Target, a YolD-like family protein from Bacillaceae: MTEWENLLRNWQLENKLLRVEYLTAKKGKSSFSGRLLQFYPDTRTLIFYMDDTKSVISLYLNQIENINAD

Starting nanobody (VHH): EVQLLESGGGEVQPGGSLRLSCAASGFTIVFNSISWYRQAPGKQREWVSVIRIDGPTEYAESVKGRFTISRDNAKNTLYLQMSSLRAEDTAVYYCARESYGYDPGEYASWGQGTLVTVKP

Predicted structure:
């Protein structure tokens, strides 16, 4: 397990509020505030709960530009 | 507060090498895409290289094969290894974290820069 994955696990366990900036082909640059629900290292997939919209988004790591904790 | 501090610039002869550093504080470098830019005297700032959070790197065509971007997550530091330096590489080099404002670079956090001079 990488240091990177350990930091994500800590954020998941702490239910940390995160700011996520990501890219999609459809909308280009997008962002939300939310919490990490799960990550899957093998598929490089992260599942977030988006606080503002009360919905769930699945992102591949290569779609994510920045993640920052408050 | 977010801060970026570049270092490692200096004078070098053509064909020489330098390693630039960018020490970051106020955010975790591994979870952010970080770029190097440069600005030569009398020219507009140009993009040089980026490292993304999942590890991929990209380079401007003018520096491919000569420059290598990397990071040390434990030191929260970004690097630019420059080799085969040419006079046209003379510039102030900046590292930047770009935030998703309205335009690319509009809301970037920038360092003060470090000067690289390649003697003619």
């Amino acid at each position: 397990m990488t240091e990177w994955e350990n930091l994500l696990r800590n954020w998941q366990l702490e239910n940390k509020l995160l700011r996520v900036e990501y890219l999609t082909a459809k909308k280009g640059k997008s962002s939300f505030s939310g919490r990490l629900l799960q990550f899957y290292p093998d598929t490089r997939t992260l599942i977030f709960y988006m606080d503002d919209t009360k919905s769930v988004i699945s992102l591949y790591l290569n779609q994510i530009e920045n993640i920052n904790a408050d | 507060e977010v801060q970026l501090l570049e270092s490692g610039g200096g004078e070098v002869q053509p064909g020489g090498s330098l390693r630039l550093s960018c020490a970051a504080s106020g955010f975790t470098i591994v979870f952010n895409s970080i770029s190097w830019y440069r600005q030569a005297p009398g020219k507009q700032r140009e993009w040089v290289s980026v490292i993304r959070i999942d590890g991929p790197t990209e380079y401007a065509e003018s520096v491919k094969g000569r420059f290598t971007i990397s990071r040390d997550n434990a030191k929260n530091t970004l690097y630019l290894q420059m080799s085969s330096l040419r006079a046209e590489d003379t510039a102030v080099y900046y590292c930047a974290r770009e935030s998703y404002g309205y335009d690319p670079g509009e809301y970037a956090s920038w360092g003060q820069g470090t000067l690289v001079t390649v003697k003619p």

The site combines a hydrophobic helix face (target W4, L7, L8, W11) with a polar strand (target E65 to N68). The binder's CDR1 rests against the helix and makes backbone hydrogen bonds to the strand. CDR2 sits by target L61 and N62, and CDR3 reaches toward target E21 and K29. Numbering is sequential along each chain, with no antibody scheme. All structures and binding effects here come from computation, not experiment.

## Step 1: D54E+E98F

With D54E+E98F, the nanobody is predicted to end up binding better, and this becomes the working design. Binder E54 keeps the packing on target L61 and N62 and adds a salt bridge to target R44, plausibly through its longer reach. Binder position 98 still bonds to target N66 through its backbone. Neither mutation can be credited alone.

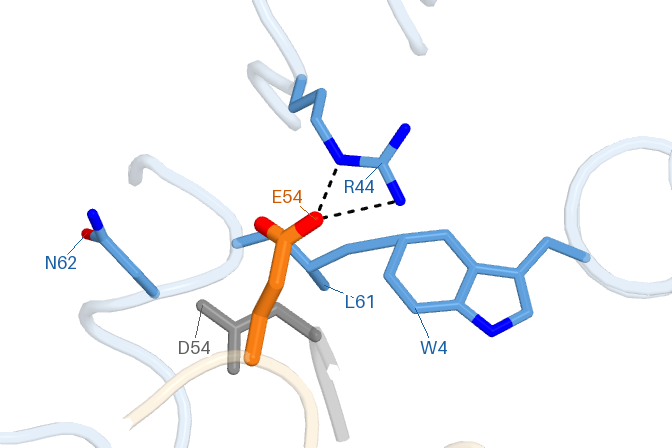
D54E near target R44, L61 and N62, with the old side chain gray, the new one orange and target residues blue. Dashes in these pictures mark polar contacts in a single prediction; the description keeps to bonds found in a majority of the models.

## Step 2: S33D+I53V+S99I

S33D+I53V+S99I seems to hurt predicted binding badly, and no reliable pose emerges. Binder S33 hydrogen-bonds to target E65, so aspartate there may be repelled. Valine also shortens a packing side chain, and isoleucine cannot replace serine's bonds to target E21 and K29.

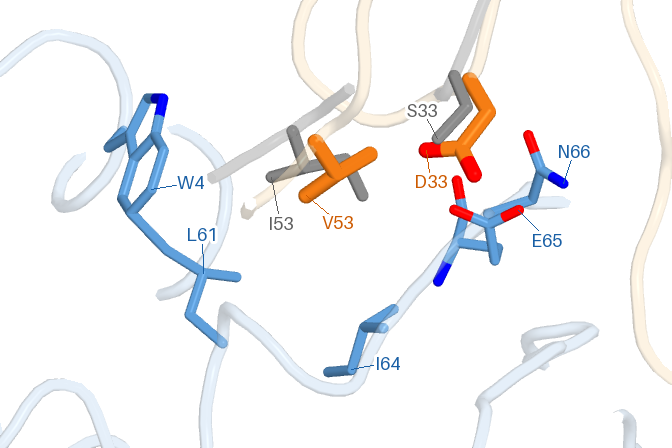
I53V and S33D laid onto the earlier pose, near target L61, I64 and E65.

## Step 3: N32H+Y100W+G101R

N32H+Y100W+G101R leaves a weaker predicted binder. Binder H32 trades the hydrogen bond to target N68 for bonds to N66 and the I67 backbone, and binder R97 loses its N68 bond too. The tryptophan keeps target L23 but loses K29, while the new arginine finds no steady partner. Any of these could contribute.

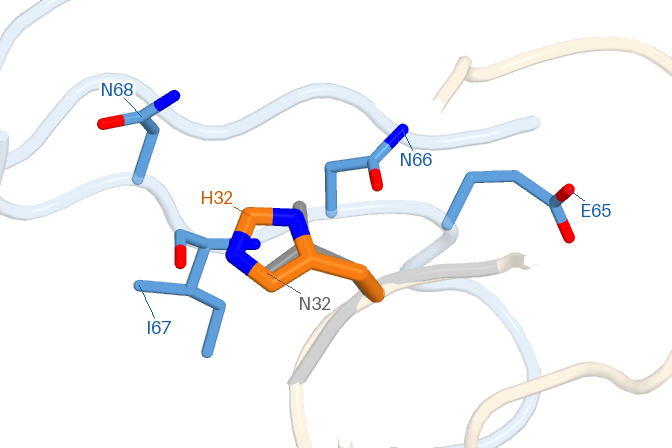
N32H beside target N66, I67 and N68.

## Step 4: S99R

The computed change for S99R is a decrease in binding. Serine hydrogen-bonds to target E21 and K29, whereas arginine makes no lasting contact despite the nearby acid. A compact polar side chain probably fits better.

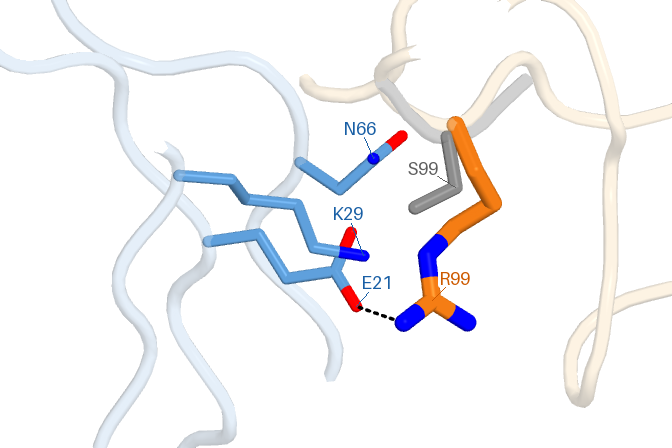
S99R with target E21, K29 and N66.

## Step 5: F31G+Y107G

Swapped into the working design, F31G+Y107G severely impairs modelled binding, leaving the pose uncertain. Binder F31 lies against target W4, L7, L8, W11 and I67, and binder Y107 against target N66. Emptying the hydrophobic patch is a likely cost, though both rings go at once.

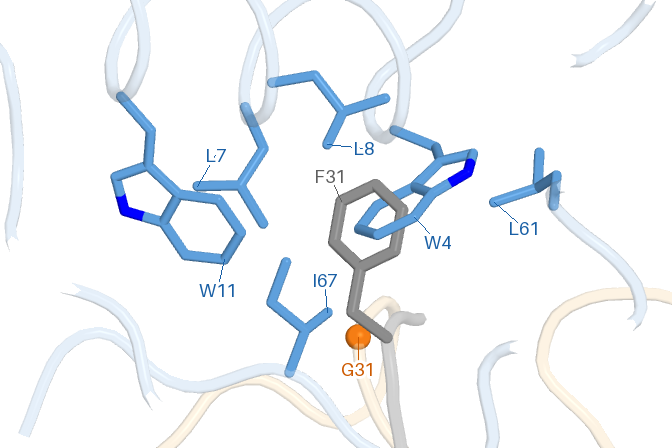
F31G facing target W4, L7, L8, W11 and I67.

## Step 6: S33T+E54D+F98I

As for S33T+E54D+F98I, predicted binding ends up far worse. Threonine keeps the backbone bonds but loses serine's bond to the target E65 side chain. Aspartate retains the salt bridge to target R44 but leaves N62, and isoleucine keeps the backbone bond to target N66. Small losses, including binder S99's bond to target K29, may add up, but they don't clearly explain so large a drop.

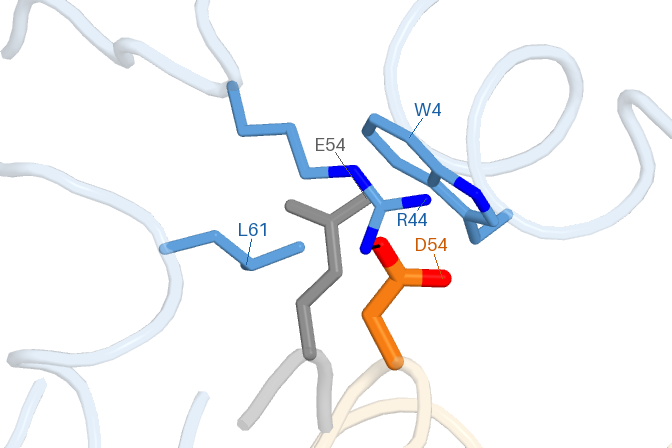
E54D near target R44 and L61, with the old binder laid onto the new pose.

## Step 7: R52H+Y100Q

R52H+Y100Q looks very damaging to predicted binding. Without a dependable pose, the reasons are inferred: histidine probably cannot keep arginine's salt bridge to target E65, and glutamine lacks the ring that rests on target L23 and K29.

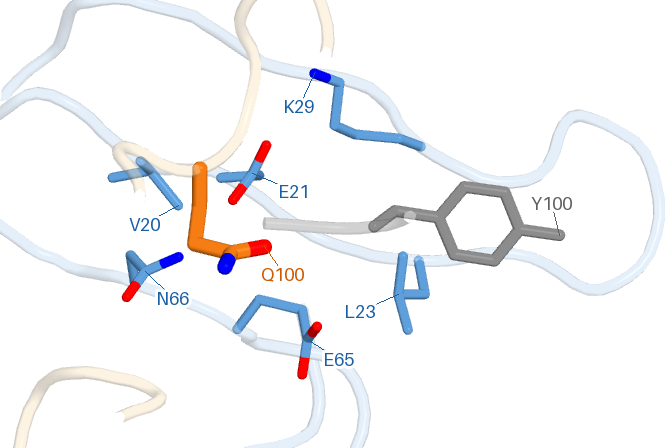
Y100Q laid onto the earlier pose, near target E21, L23 and K29.

## Step 8: N32S+F98H+A108S

N32S+F98H+A108S makes the nanobody a much weaker predicted binder, with no settled placement. Serine may be too short to reproduce asparagine's contacts with target N66 and N68. Binder F98 contacts the target only through its backbone and A108 has no steady contact, but both could influence loop shape.

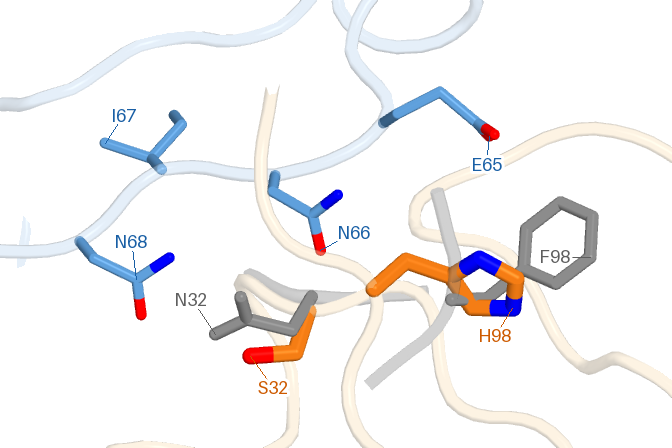
N32S and F98H laid onto the earlier pose, along target E65 to N68.

## Step 9: N32E+S33D+R97E

For N32E+S33D+R97E, the expected change is a large drop in binding. The complex cannot be modelled reliably. These mutations gather acids near the strand bearing target E65, suggesting repulsion, and replace side chains that bond to target N68.

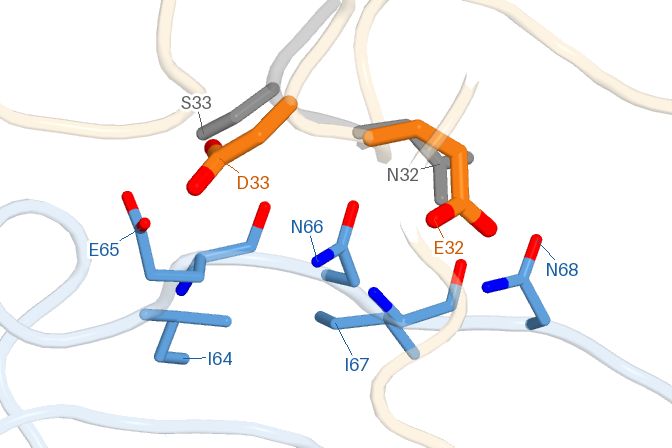
S33D and N32E laid onto the earlier pose, by target E65, N66 and N68.

## Step 10: F31D+S33T+E54D

Put into the working design, F31D+S33T+E54D sharply weakens predicted binding and gives no trustworthy pose. Aspartate would put a charge against the target's hydrophobic helix face. However, S33T and E54D also appear in step 6's large loss, so F31D need not be the whole cause.

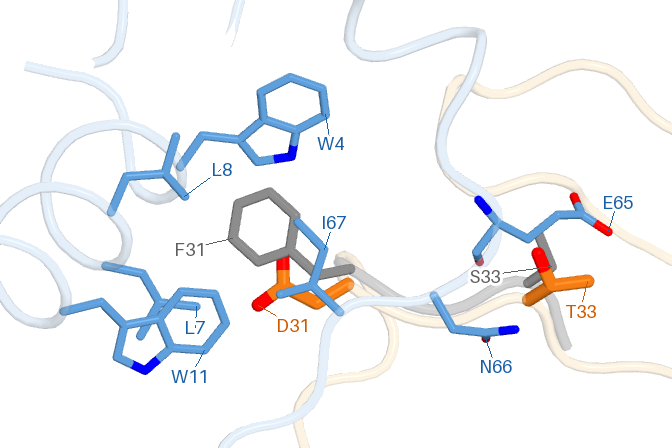
F31D and S33T laid onto the earlier pose, near target W4, W11 and E65.

## Step 11: R97K+Y107L

With R97K+Y107L, modelled binding ends up worse. Lysine preserves the hydrogen bond to target N68, while leucine loses tyrosine's packing on target N66. That points toward Y107L, although the lysine may also cost something.

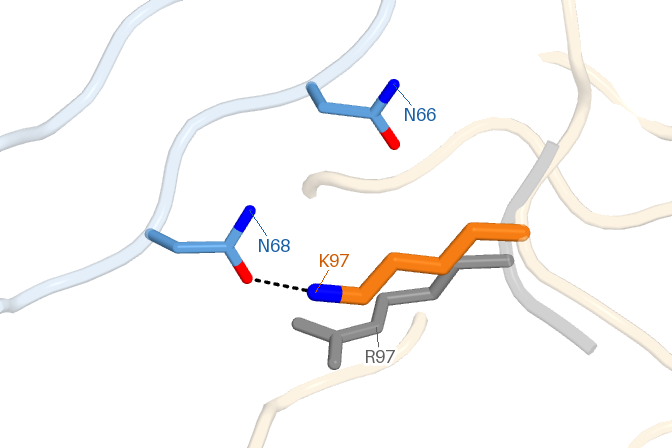
R97K beside target N66 and N68.

## Step 12: S33Y+Y100E

S33Y+Y100E appears to hurt computed binding greatly, and the binding mode is unresolved. A rigid ring at binder position 33 may disturb the backbone bonds to target E65 and N66. Glutamate also removes the aromatic surface against target L23 and K29.

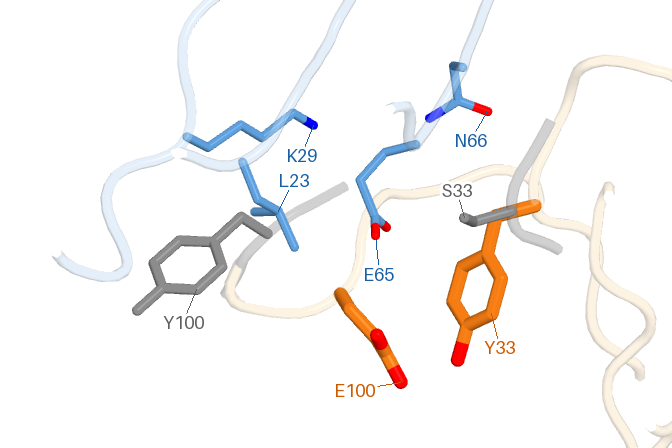
S33Y and Y100E with target L23, K29, E65 and N66.

## Step 13: T28I+F98K

T28I+F98K leaves an about equally good predicted binder and is not carried forward. Isoleucine extends threonine's contact with target L7 to W11, while lysine loses the backbone bond to target N66. Nearby hydrogen bonds shift too, so gains and losses may cancel.

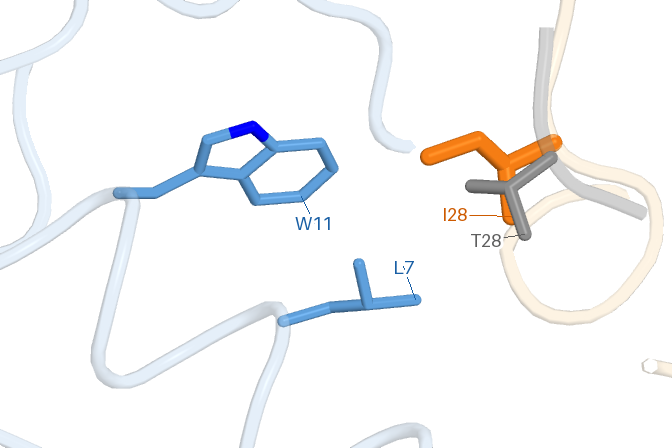
T28I against target L7 and W11.

## Step 14: E54G

The predicted effect of E54G is reduced binding. Glycine only grazes target R44, giving up the salt bridge and the packing on target L61 and N62. Binder S33 also loses some hold on target E65. This single mutation suggests the glutamate helps seat the interface.

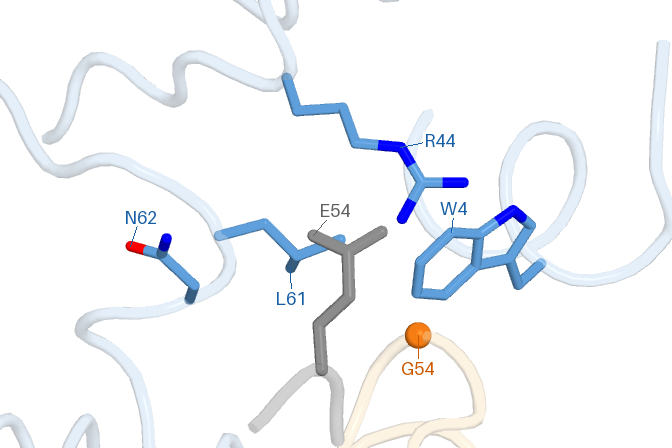
E54G near target R44, L61 and N62.

## Step 15: F31Y+S99T+Y107F

Introduced into the working design, F31Y+S99T+Y107F strongly impairs predicted binding, with no convincing pose. All look conservative, but tyrosine may bury a hydroxyl against the target helix, and threonine may disturb the bonds to target E21 and K29. The cause is not isolated.

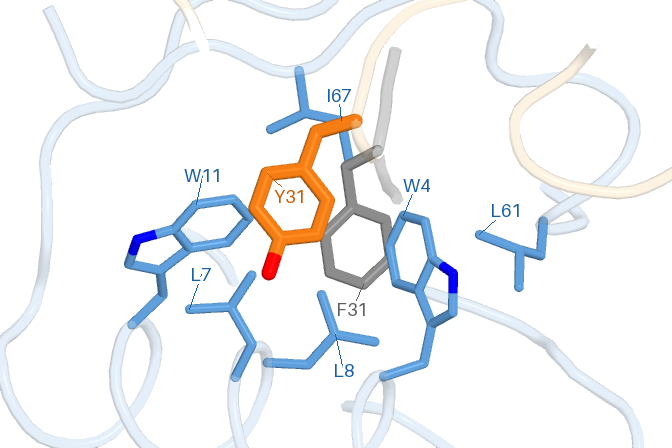
F31Y facing target W4, L7, L8 and W11.

## Step 16: S33R

As for S33R, the nanobody is predicted to bind better, and the mutation joins the working design. Arginine keeps serine's backbone bonds to target E65 and N66 and forms a salt bridge with E65. Charge pairing is the likely benefit, though binder Y100 also shifts from target L23 toward E21 and S30.

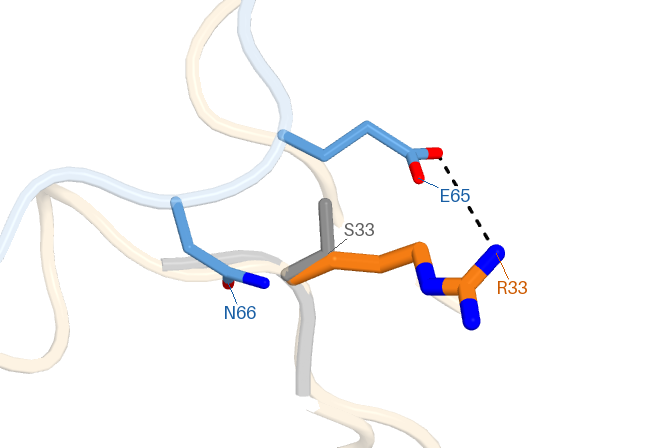
S33R beside target E65 and N66.

## Step 17: F31L+F98Q+S99N

F31L+F98Q+S99N seems to help predicted binding, and all three are carried forward. Leucine still covers the target helix and keeps the backbone bond to target I67, though it no longer packs there. Glutamine preserves the backbone bond to target N66, and asparagine adds packing to the hydrogen bond with target E21. Their shares of the gain are unknown.

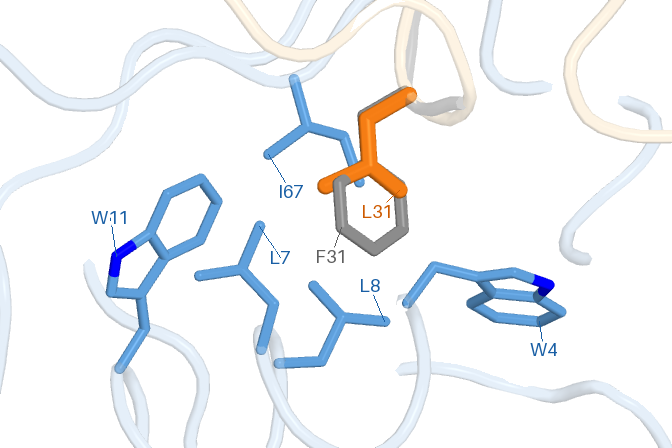
F31L with target W4, L7, L8, W11 and I67.

## Step 18: R52Q+E106A

R52Q+E106A leaves a far weaker predicted binder. By now binder R52 only brushes target E65, and glutamine makes no steady contact. Alanine removes binder E106's salt bridge and packing with target K29, and binder N99 loses target E21. These CDR3 losses seem the likelier cause, but R52Q cannot be excluded.

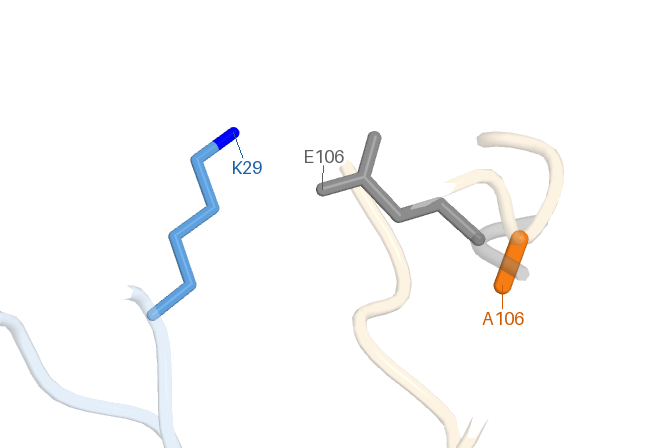
E106A beside target K29.

## Overall result

The best design comes from step 17 and carries F31L+S33R+D54E+E98Q+S99N. It is predicted to bind far better than the start, with a confidently modelled interface.

Final sequence: EVQLLESGGGEVQPGGSLRLSCAASGFTIVLNRISWYRQAPGKQREWVSVIRIEGPTEYAESVKGRFTISRDNAKNTLYLQMSSLRAEDTAVYYCARQNYGYDPGEYASWGQGTLVTVKP

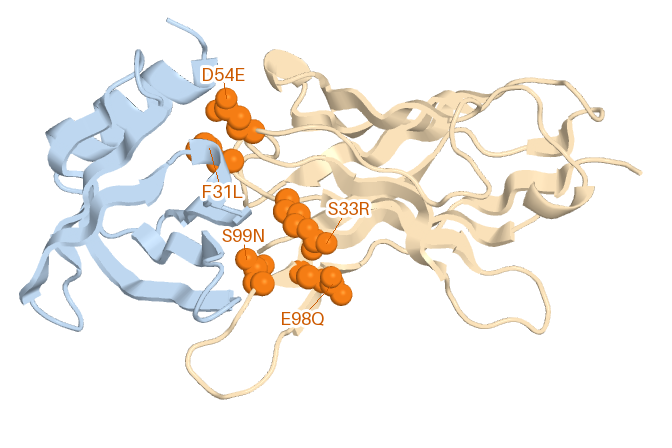
The final complex, with the target pale blue, the binder pale orange and side chains that differ from the start as orange spheres.

The predictions favor a hydrophobic leucine or phenylalanine at binder position 31 against the target helix, with backbone bonds from positions 31, 33 and 98 to the neighboring strand. Around that core they favor complementary charges: binder R33, E54 and E106 facing target E65, R44 and K29, respectively. Binder N32 and R97 hold target N68, a compact polar residue at 99 meets target E21, and binder Y100 supplies aromatic packing. Single mutations support the preferences at 33, 54 and 99, while the rest depend on combined changes and contacts.

On the binder, the predictions argue against glycine at 54 and arginine at 99. More tentatively, they disfavor glycine, aspartate or tyrosine at 31, acids at 32, 33 or 97, threonine or tyrosine at 33, and loss of the ring at 100 or the acid at 106.